# Antibody replacements against a Limosilactobacillus heavy metal-binding domain-containing protein

Target sequence: MEAVDEITLTTTEKIPENDYRIIGLVFGTATGEEKASAHEQAIKVLRDKAKRVGADVVVAMRFESTSSIVTAYGTAVKIVK

Starting antibody Fv: VH: QVQLQESGPGLVKPSETLSLTCTVSGFSVSDYNLHWVRQAPGKGLEWLGVIITKGLTSYNTPFTSRLTISVDTSKNQFSLKLSSVTAADTAVYYCARDFLQALDHWGQGTLVTVSS VL: EIVLTQSPDFQSVTPKEKVTITCRASQSVGVVLHWYQQKPDQSPKLLIKHISTLESGIPSRFSGSGSGTDFTLTINSLEAEDAATYYCQQSDWLPFTFGQGTKLEIK

This is the structural model for those sequences.
């Protein structure tokens, strides 16, 4: 059930079998003492923001980080059917 | 050391295209998100737009029809073109580097005056 | 678009005193709120990033605090060279936006 509601994230710029319309850049930023936990939280924030803008997928996803801050970001897109 | 330097004409005629180049050193334009910001004389800072490492851009709403930001990785430069300028586009233009969504290094700025 | 409103617009201050500048966002910006200093005829300079992290080389008399929508820049013992205009900036949502600026002058 969670997989049905989760925004797909990919590091690639293309998705197979689909054209898409670009919505725009979205960012998810989180802090934490453990980098792995901060990455998971940044992804959660990114997905929530992608949902708020009506996206189906975030493509070209990237991370930036220090020891205490992680930003996940990419291009929110809507699949064209 | 990280440096950014704006270059281009200081005077542009109304209705023409303002064109600026930012030359960077100490980092690769392909490794960071890169921004343009301007400041009209006596006014505050106005964010114009960003280009990310794959060439995707996002522009501030008033500029979406007139602004183009592009990157030239072979020259380690990125550029701004603003079409159909008016006197309201007279400003100091800054290029800046983004790390973790903060603009951590700025060029010195270049004044562009739009006047006939 | 997220509007950042700074207060005050202008402040004339005595050296060695504490100065507080506020920034209020029209909606939450998470941790992605930064402060810049701009001296006359110079580029802006990043002072504080992500609410409270001092940028390298910035004096410890500068500090930042806040959360959500309400943020503060503090200069604990003002020096003459701190006369400048200060801007907050959010990068949580595009378009990125700046506060209108706060100009500090020395009495």
């Amino acid at each position: 059930m969670e997989a049905v509601d989760e925004i797909t994230l990919t590091t690639t710029e293309k998705i197979p079998e689909n054209d898409y319309r670009i919505i725009g850049l979205v960012f998810g930023t989180a802090t934490g003492e453990e980098k792995a936990s901060a990455h998971e939280q940044a992804i959660k924030v990114l997905r929530d923001k992608a949902k708020r803008v009506g996206a189906d997928v975030v493509v070209a996803m990237r991370f930036e980080s220090t020891s205490s801050i992680v930003t996940a970001y990419g291009t929110a897109v809507k699949i064209v059917k | 050391q990280v440096q950014l330097q704006e270059s281009g004409p200081g005077l542009v005629k109304p209705s023409e295209t303002l064109s600026l180049t930012c030359t960077v050193s100490g980092f690769s334009v392909s490794d960071y998100n890169l921004h343009w910001v301007r400041q009209a004389p006596g006014k505050g800072l106005e964010w114009l737009g960003v280009i990310i490492t794959k060439g995707l851009t996002s522009y501030n709403t008033p500029f979406t029809s007139r602004l183009t930001i592009s990157v030239d990785t072979s020259k380690n430069q990125f550029s701004l073109k603003l079409s159909s300028v008016t006197a309201a586009d007279t400003a100091v233009y800054y290029c800046a580097r983004d790390f973790l969504q903060a603009l951590d290094h700025w060029g010195q700025g270049t004044l562009v005056t739009v006047s006939s | 678009e997220i509007v950042l409103t700074q207060s005050p617009d202008f402040q004339s201050v005595t050296p060695k005193e504490k100065v507080t500048i506020t920034c209020r966002a029209s909606q939450s910006v998470g941790v992605v709120l930064h402060w810049y200093q701009q001296k006359p005829d110079q580029s802006p300079k990043l002072l504080i990033k992500h609410i409270s992290t001092l940028e390298s080389g910035i004096p410890s008399r500068f500090s930042g605090s806040g959360s959500g929508t309400d943020f503060t820049l503090t200069i604990n013992s003002l020096e003459a060279e701190d006369a400048a205009t200060y801007y907050c900036q959010q990068s949580d949502w595009l378009p990125f936006t700046f506060g209108q600026g706060t100009k500090l002058e020395i009495k």

The site is mostly a face of β-strands, with hydrophobic L25, F27 and Y73 among threonines and charged residues, plus helical K49, R52 and V53. Antibody residues carry HC (heavy chain) or LC (light chain), numbered sequentially along each; unprefixed residues are the target's.

All structures and binding effects here come from computation, not experiment. Each candidate is built on the reference, the best design so far.

## Candidate 1

Q: Which way does predicted affinity move with F to R at HC position 99, V to K at LC position 31 and W to F at LC position 93?

A: Sharply downward. No reliable pose emerges. In the reference, HC F99 touches E64 and T66, LC V31 touches T29, and LC W93 covers K49, R52 and V53. A smaller ring may cover that patch poorly, but no replacement is isolated.

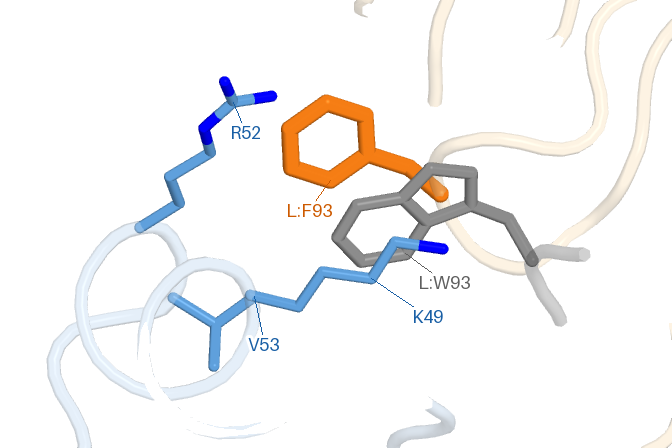
W to F at LC position 93, old side chain gray and new orange, with target K49, R52 and V53 blue. Each close-up shows one of several predicted models, with close polar atoms joined by dashes; the text goes by what most predictions agree on, which may be fewer bonds.

## Candidate 2

Q: What's the binding outcome of L to Y at HC position 56, V to S at LC position 31 and D to A at LC position 92?

A: A large predicted reduction. The complex cannot be modelled confidently. Alanine cannot keep LC D92's salt bridge to K49, though disturbing HC L56 against L25 or LC V31 against T29 could also matter.

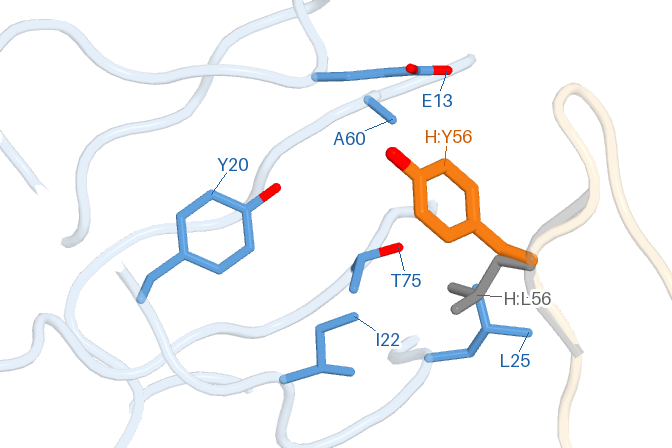
L to Y at HC position 56, overlaid on the reference pose near E13, I22 and L25.

## Candidate 3

Q: Would Q to M at HC position 101, D to Y at LC position 92 and W to Y at LC position 93 upgrade binding?

A: No, a steep downgrade is predicted. The pose is uncertain, but methionine cannot reproduce HC Q101's hydrogen bonds to T29 and T71, and tyrosine lacks the charge that pairs with K49.

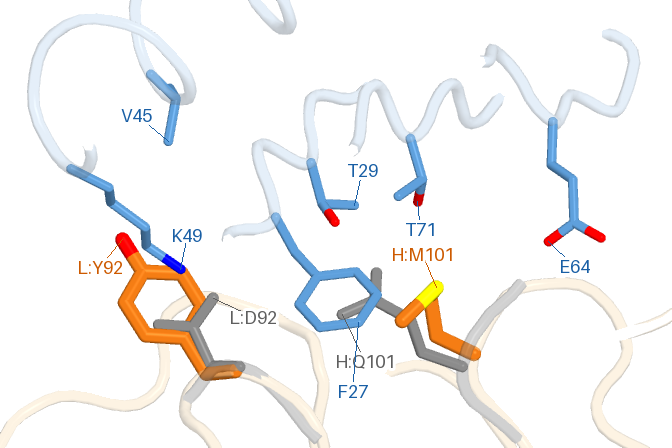
Q to M at HC position 101 and D to Y at LC position 92, overlaid on the reference pose near T29, K49 and T71.

## Candidate 4

Q: What do I to Y at HC position 52 and L to W at HC position 100 do to affinity?

A: They lower predicted affinity greatly. In the reference, HC I52 meets L25, while HC L100 nestles against E64, S65, T66 and I69. Large rings may not fit, though no dependable pose shows this.

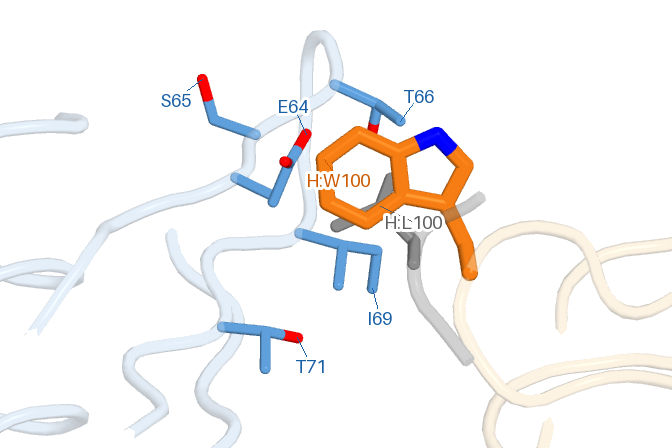
L to W at HC position 100, with E64, S65, T66 and I69.

## Candidate 5

Q: Is the interaction likely to be reinforced by K to Y at HC position 54?

A: Yes, strongly, by prediction, and this becomes the reference. Lysine rested against E13; tyrosine lies against A60 and R62 and hydrogen-bonds to T75, suggesting that both ring and hydroxyl help. LC T53 also reaches I69.

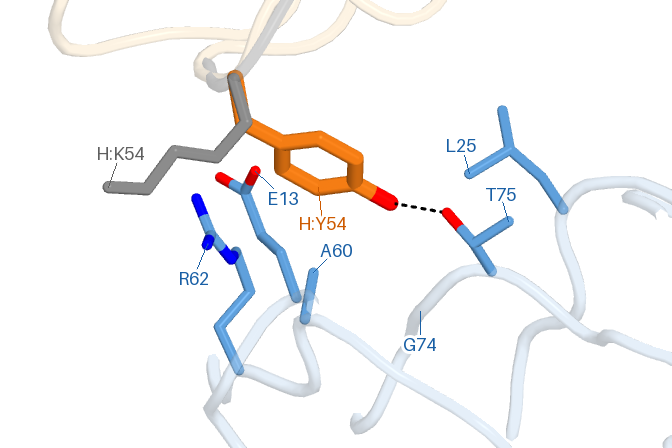
K to Y at HC position 54, with E13, A60, R62 and T75.

## Candidate 6

Q: Which way does predicted affinity move with F to L at HC position 99 and Q to L at HC position 101?

A: Downward. HC L99 keeps E64 but loses T66. HC L101 still touches F27 and T71, but cannot hydrogen-bond to the threonines, a plausible cost. HC N33's hydrogen bond to Y73 also disappears.

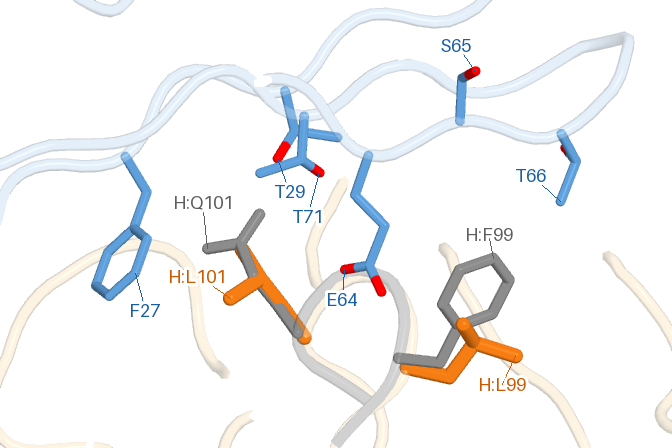
Q to L at HC position 101 and F to L at 99, with T29, E64, T66 and T71.

## Candidate 7

Q: What's the binding outcome of Y to K at HC position 54, Q to M at HC position 101 and W to D at LC position 93?

A: A large computed reduction. HC K54 trades tyrosine's contacts for a salt bridge with E13, HC M101 loses the threonine hydrogen bonds, and LC D93 only grazes F27 and K49, leaving the helical patch largely uncovered. Any of these may contribute.

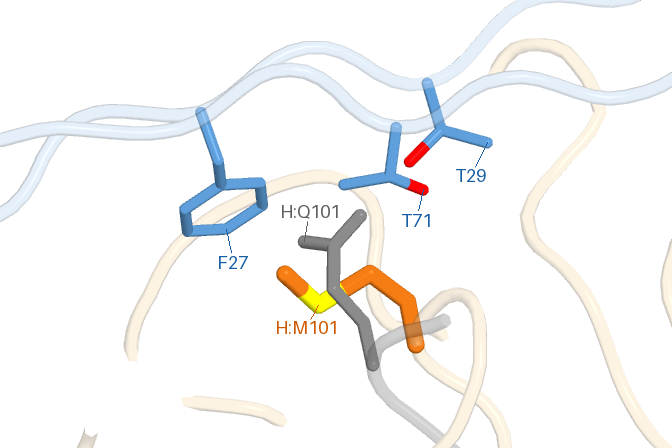
Q to M at HC position 101, with F27, T29 and T71.

## Candidate 8

Q: Suppose the only replacement is F to R at HC position 99. Is that an upgrade?

A: No, more of a wash in predicted binding, so the reference stays. Phenylalanine's packing against E64 and T66 appears dispensable. Arginine, despite its complementary charge, merely brushes E64.

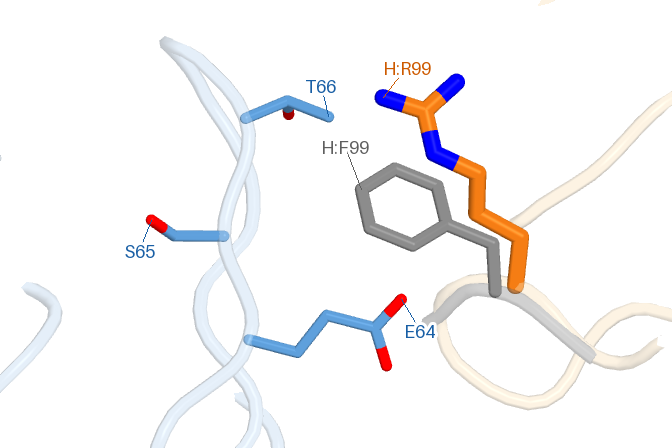
F to R at HC position 99, with E64, S65 and T66.

## Candidate 9

Q: What do N to L at HC position 33, F to R at HC position 99 and V to N at LC position 32 do to affinity?

A: They raise predicted affinity, and all three enter the reference. HC L33 gives up a hydrogen bond to Y73 but sits against both F27 and Y73, while LC N32 adds a hydrogen bond to T29. Arginine alone was neutral, so these two are the likelier contributors. Elsewhere, HC S58 gains a hydrogen bond to L25's backbone, and HC Y54 loses its bond to T75 while reaching T12 and E13.

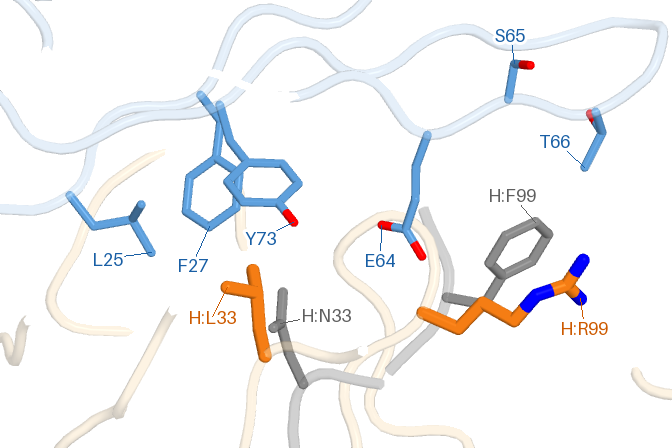
N to L at HC position 33 and F to R at 99, with F27, E64 and Y73.

## Candidate 10

Q: Are Y to R at HC position 54 and Q to W at HC position 101 likely to reinforce the interaction?

A: No, it is predicted to be badly undermined. HC R54 exchanges packing for a salt bridge with E13. HC W101 reaches L25 and Y73 but drops the T29 hydrogen bond. HC L33 loses F27 and HC L100 its backbone bond to E64, suggesting that the bulk displaces neighbours.

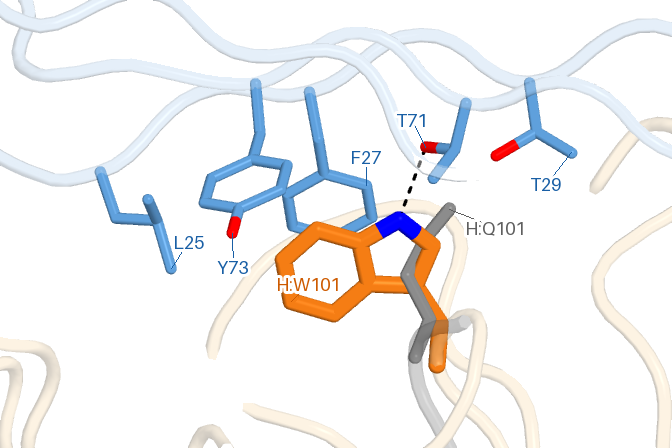
Q to W at HC position 101, with L25, F27, T29, T71 and Y73.

## Candidate 11

Q: Where does predicted affinity go with S to I at LC position 91?

A: Far downward. Serine scarcely reaches F27, and isoleucine makes no stable target contact. The harm seems indirect, perhaps through crowding: the hydrogen bonds from HC Q101 to T29 and HC S58 to L25 vanish.

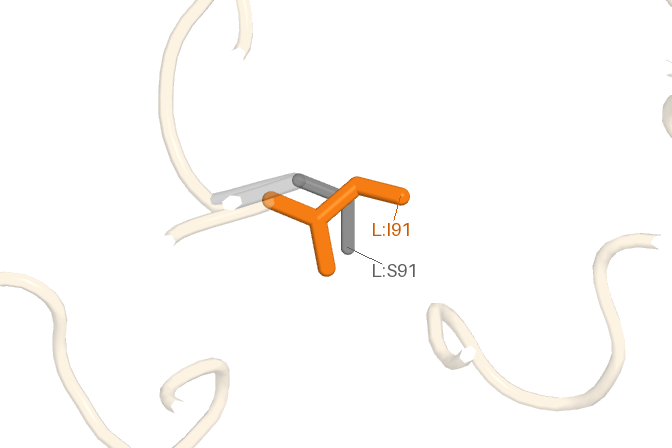
S to I at LC position 91, with no target residue near enough to draw.

## Candidate 12

Q: What's the binding outcome of L to Y at HC position 33?

A: A large predicted reduction. Tyrosine keeps F27 and Y73 and adds L25 and R62, but hydrogen bonds rearrange: HC D98 and HC L100 gain them with Y73, while HC Q101 loses T71 and HC S58 loses L25. The larger ring may distort the fit.

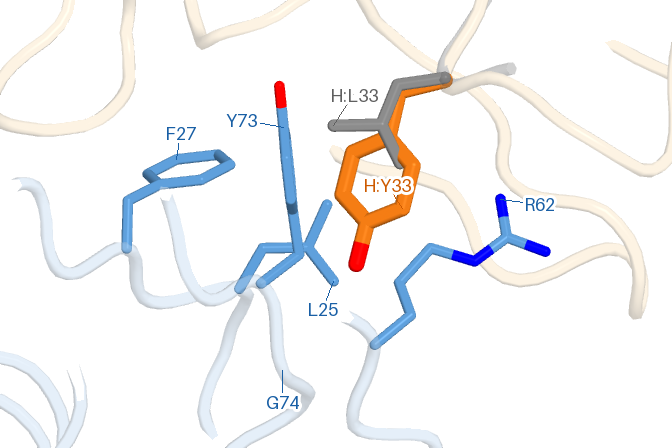
L to Y at HC position 33, with L25, F27, R62 and Y73.

## Candidate 13

Q: Would I to V at HC position 52, Y to I at HC position 54 and W to H at LC position 93 be an upgrade?

A: No, a major downgrade in modelled binding. HC V52 retains L25, but HC I54 keeps only E13 and LC H93 only K49. The smaller side chains probably cover too little surface.

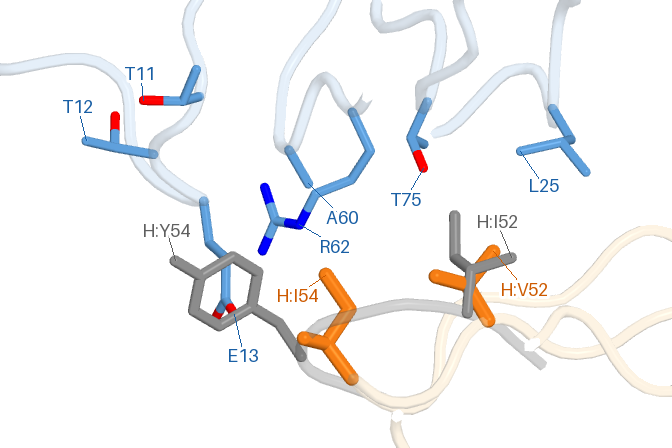
Y to I at HC position 54 and I to V at 52, with E13, L25 and A60.

## Candidate 14

Q: What do I to N at HC position 52 and Y to K at HC position 54 do to affinity?

A: They raise computed affinity, and both join the reference. HC N52 exchanges packing against L25 for a hydrogen bond to T75, while HC K54 keeps E13 and A60 but not T12. HC D31 gains a salt bridge with R62, HC L33 reaches L25, and HC L56 meets I22. Tyrosine beat lysine in candidate 5, so the preference here may depend on neighbouring residues.

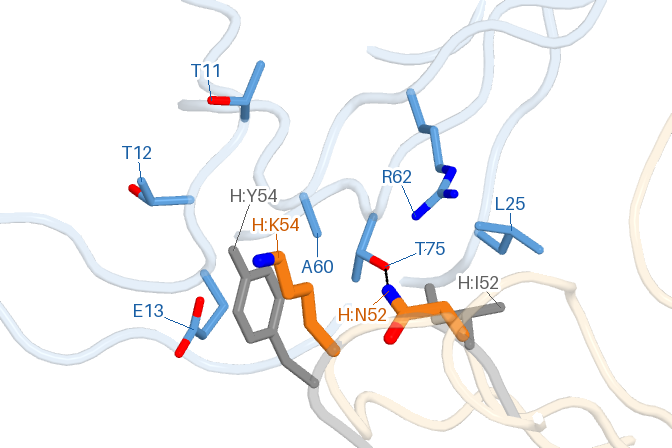
Y to K at HC position 54 and I to N at 52, with E13, L25, A60 and T75.

## Candidate 15

Q: Is the interaction likely to be reinforced by S to Y at HC position 58, L to Y at HC position 100 and Q to S at HC position 101?

A: No, severe weakening is predicted. No trustworthy pose results. All three original residues hydrogen-bond to the target; the tyrosines may crowd their sites, and serine may be too short to span T29 and T71.

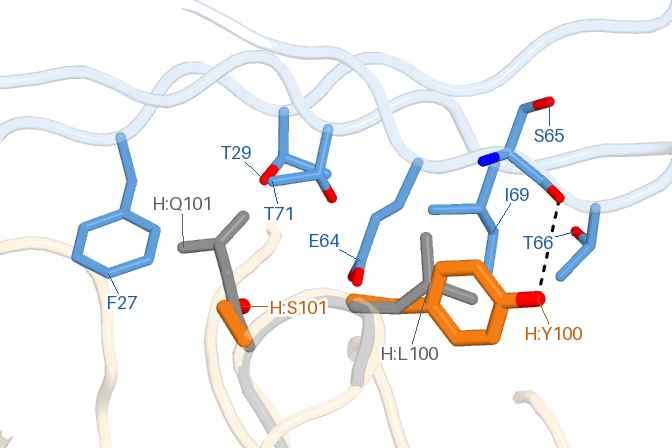
L to Y at HC position 100 and Q to S at 101, with T29, E64, I69 and T71.

## Candidate 16

Q: Which way does predicted affinity move with S to L at LC position 91?

A: Steeply downward. Leucine, like serine, only skims F27. HC L100 exchanges I69 for T66, and LC L94 exchanges F27 for G24. Direct contacts do not explain the drop; as with isoleucine, crowding is plausible.

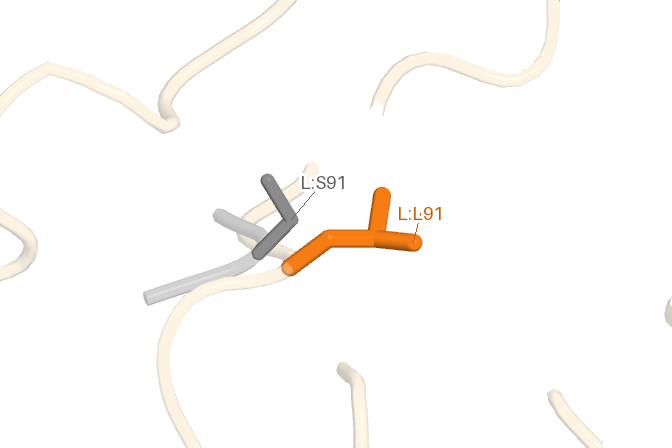
S to L at LC position 91, with no target residue close enough to show.

## What the target wants

Candidate 14 is best overall: VH: QVQLQESGPGLVKPSETLSLTCTVSGFSVSDYLLHWVRQAPGKGLEWLGVINTKGLTSYNTPFTSRLTISVDTSKNQFSLKLSSVTAADTAVYYCARDRLQALDHWGQGTLVTVSS VL: EIVLTQSPDFQSVTPKEKVTITCRASQSVGVNLHWYQQKPDQSPKLLIKHISTLESGIPSRFSGSGSGTDFTLTINSLEAEDAATYYCQQSDWLPFTFGQGTKLEIK

Its predicted binding is far better than the start's. It differs by HC L33, HC N52, HC R99 and LC N32, with HC position 54 back at lysine.

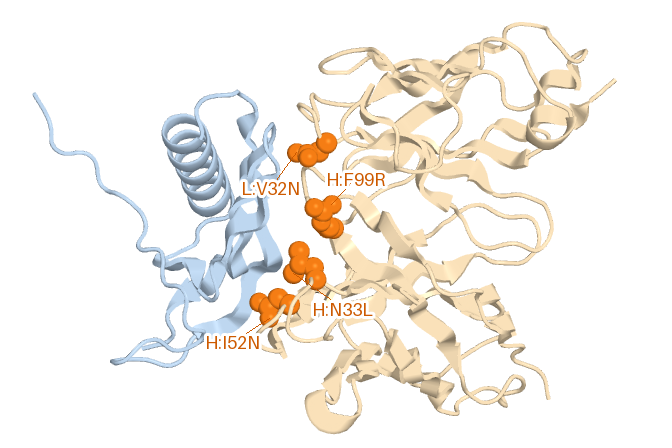
The whole final complex, target pale blue and binder pale orange, with side chains that differ from the start as orange spheres.

The predictions favor hydrophobic cover for L25, F27 and Y73, shared among HC L33, LC L94 and LC F96, with HC L100 against I69. The threonines suit amide side chains that hydrogen-bond: HC Q101, HC N52 and LC N32. The helical patch suits acidic LC D92 beside the broad ring of LC W93. Most of these preferences rest on contacts and combined replacements, so individual contributions remain uncertain.

HC position 99 tolerates phenylalanine or arginine, and HC position 54 is best judged together with HC position 52. The predictions most clearly disfavor tyrosine at HC position 33 and bulky aliphatic replacements for LC S91, and every candidate replacing HC L100, HC Q101 or LC W93 fares worse. They favor side chains that fit while preserving the surrounding hydrogen bonds over those that simply touch more of the target.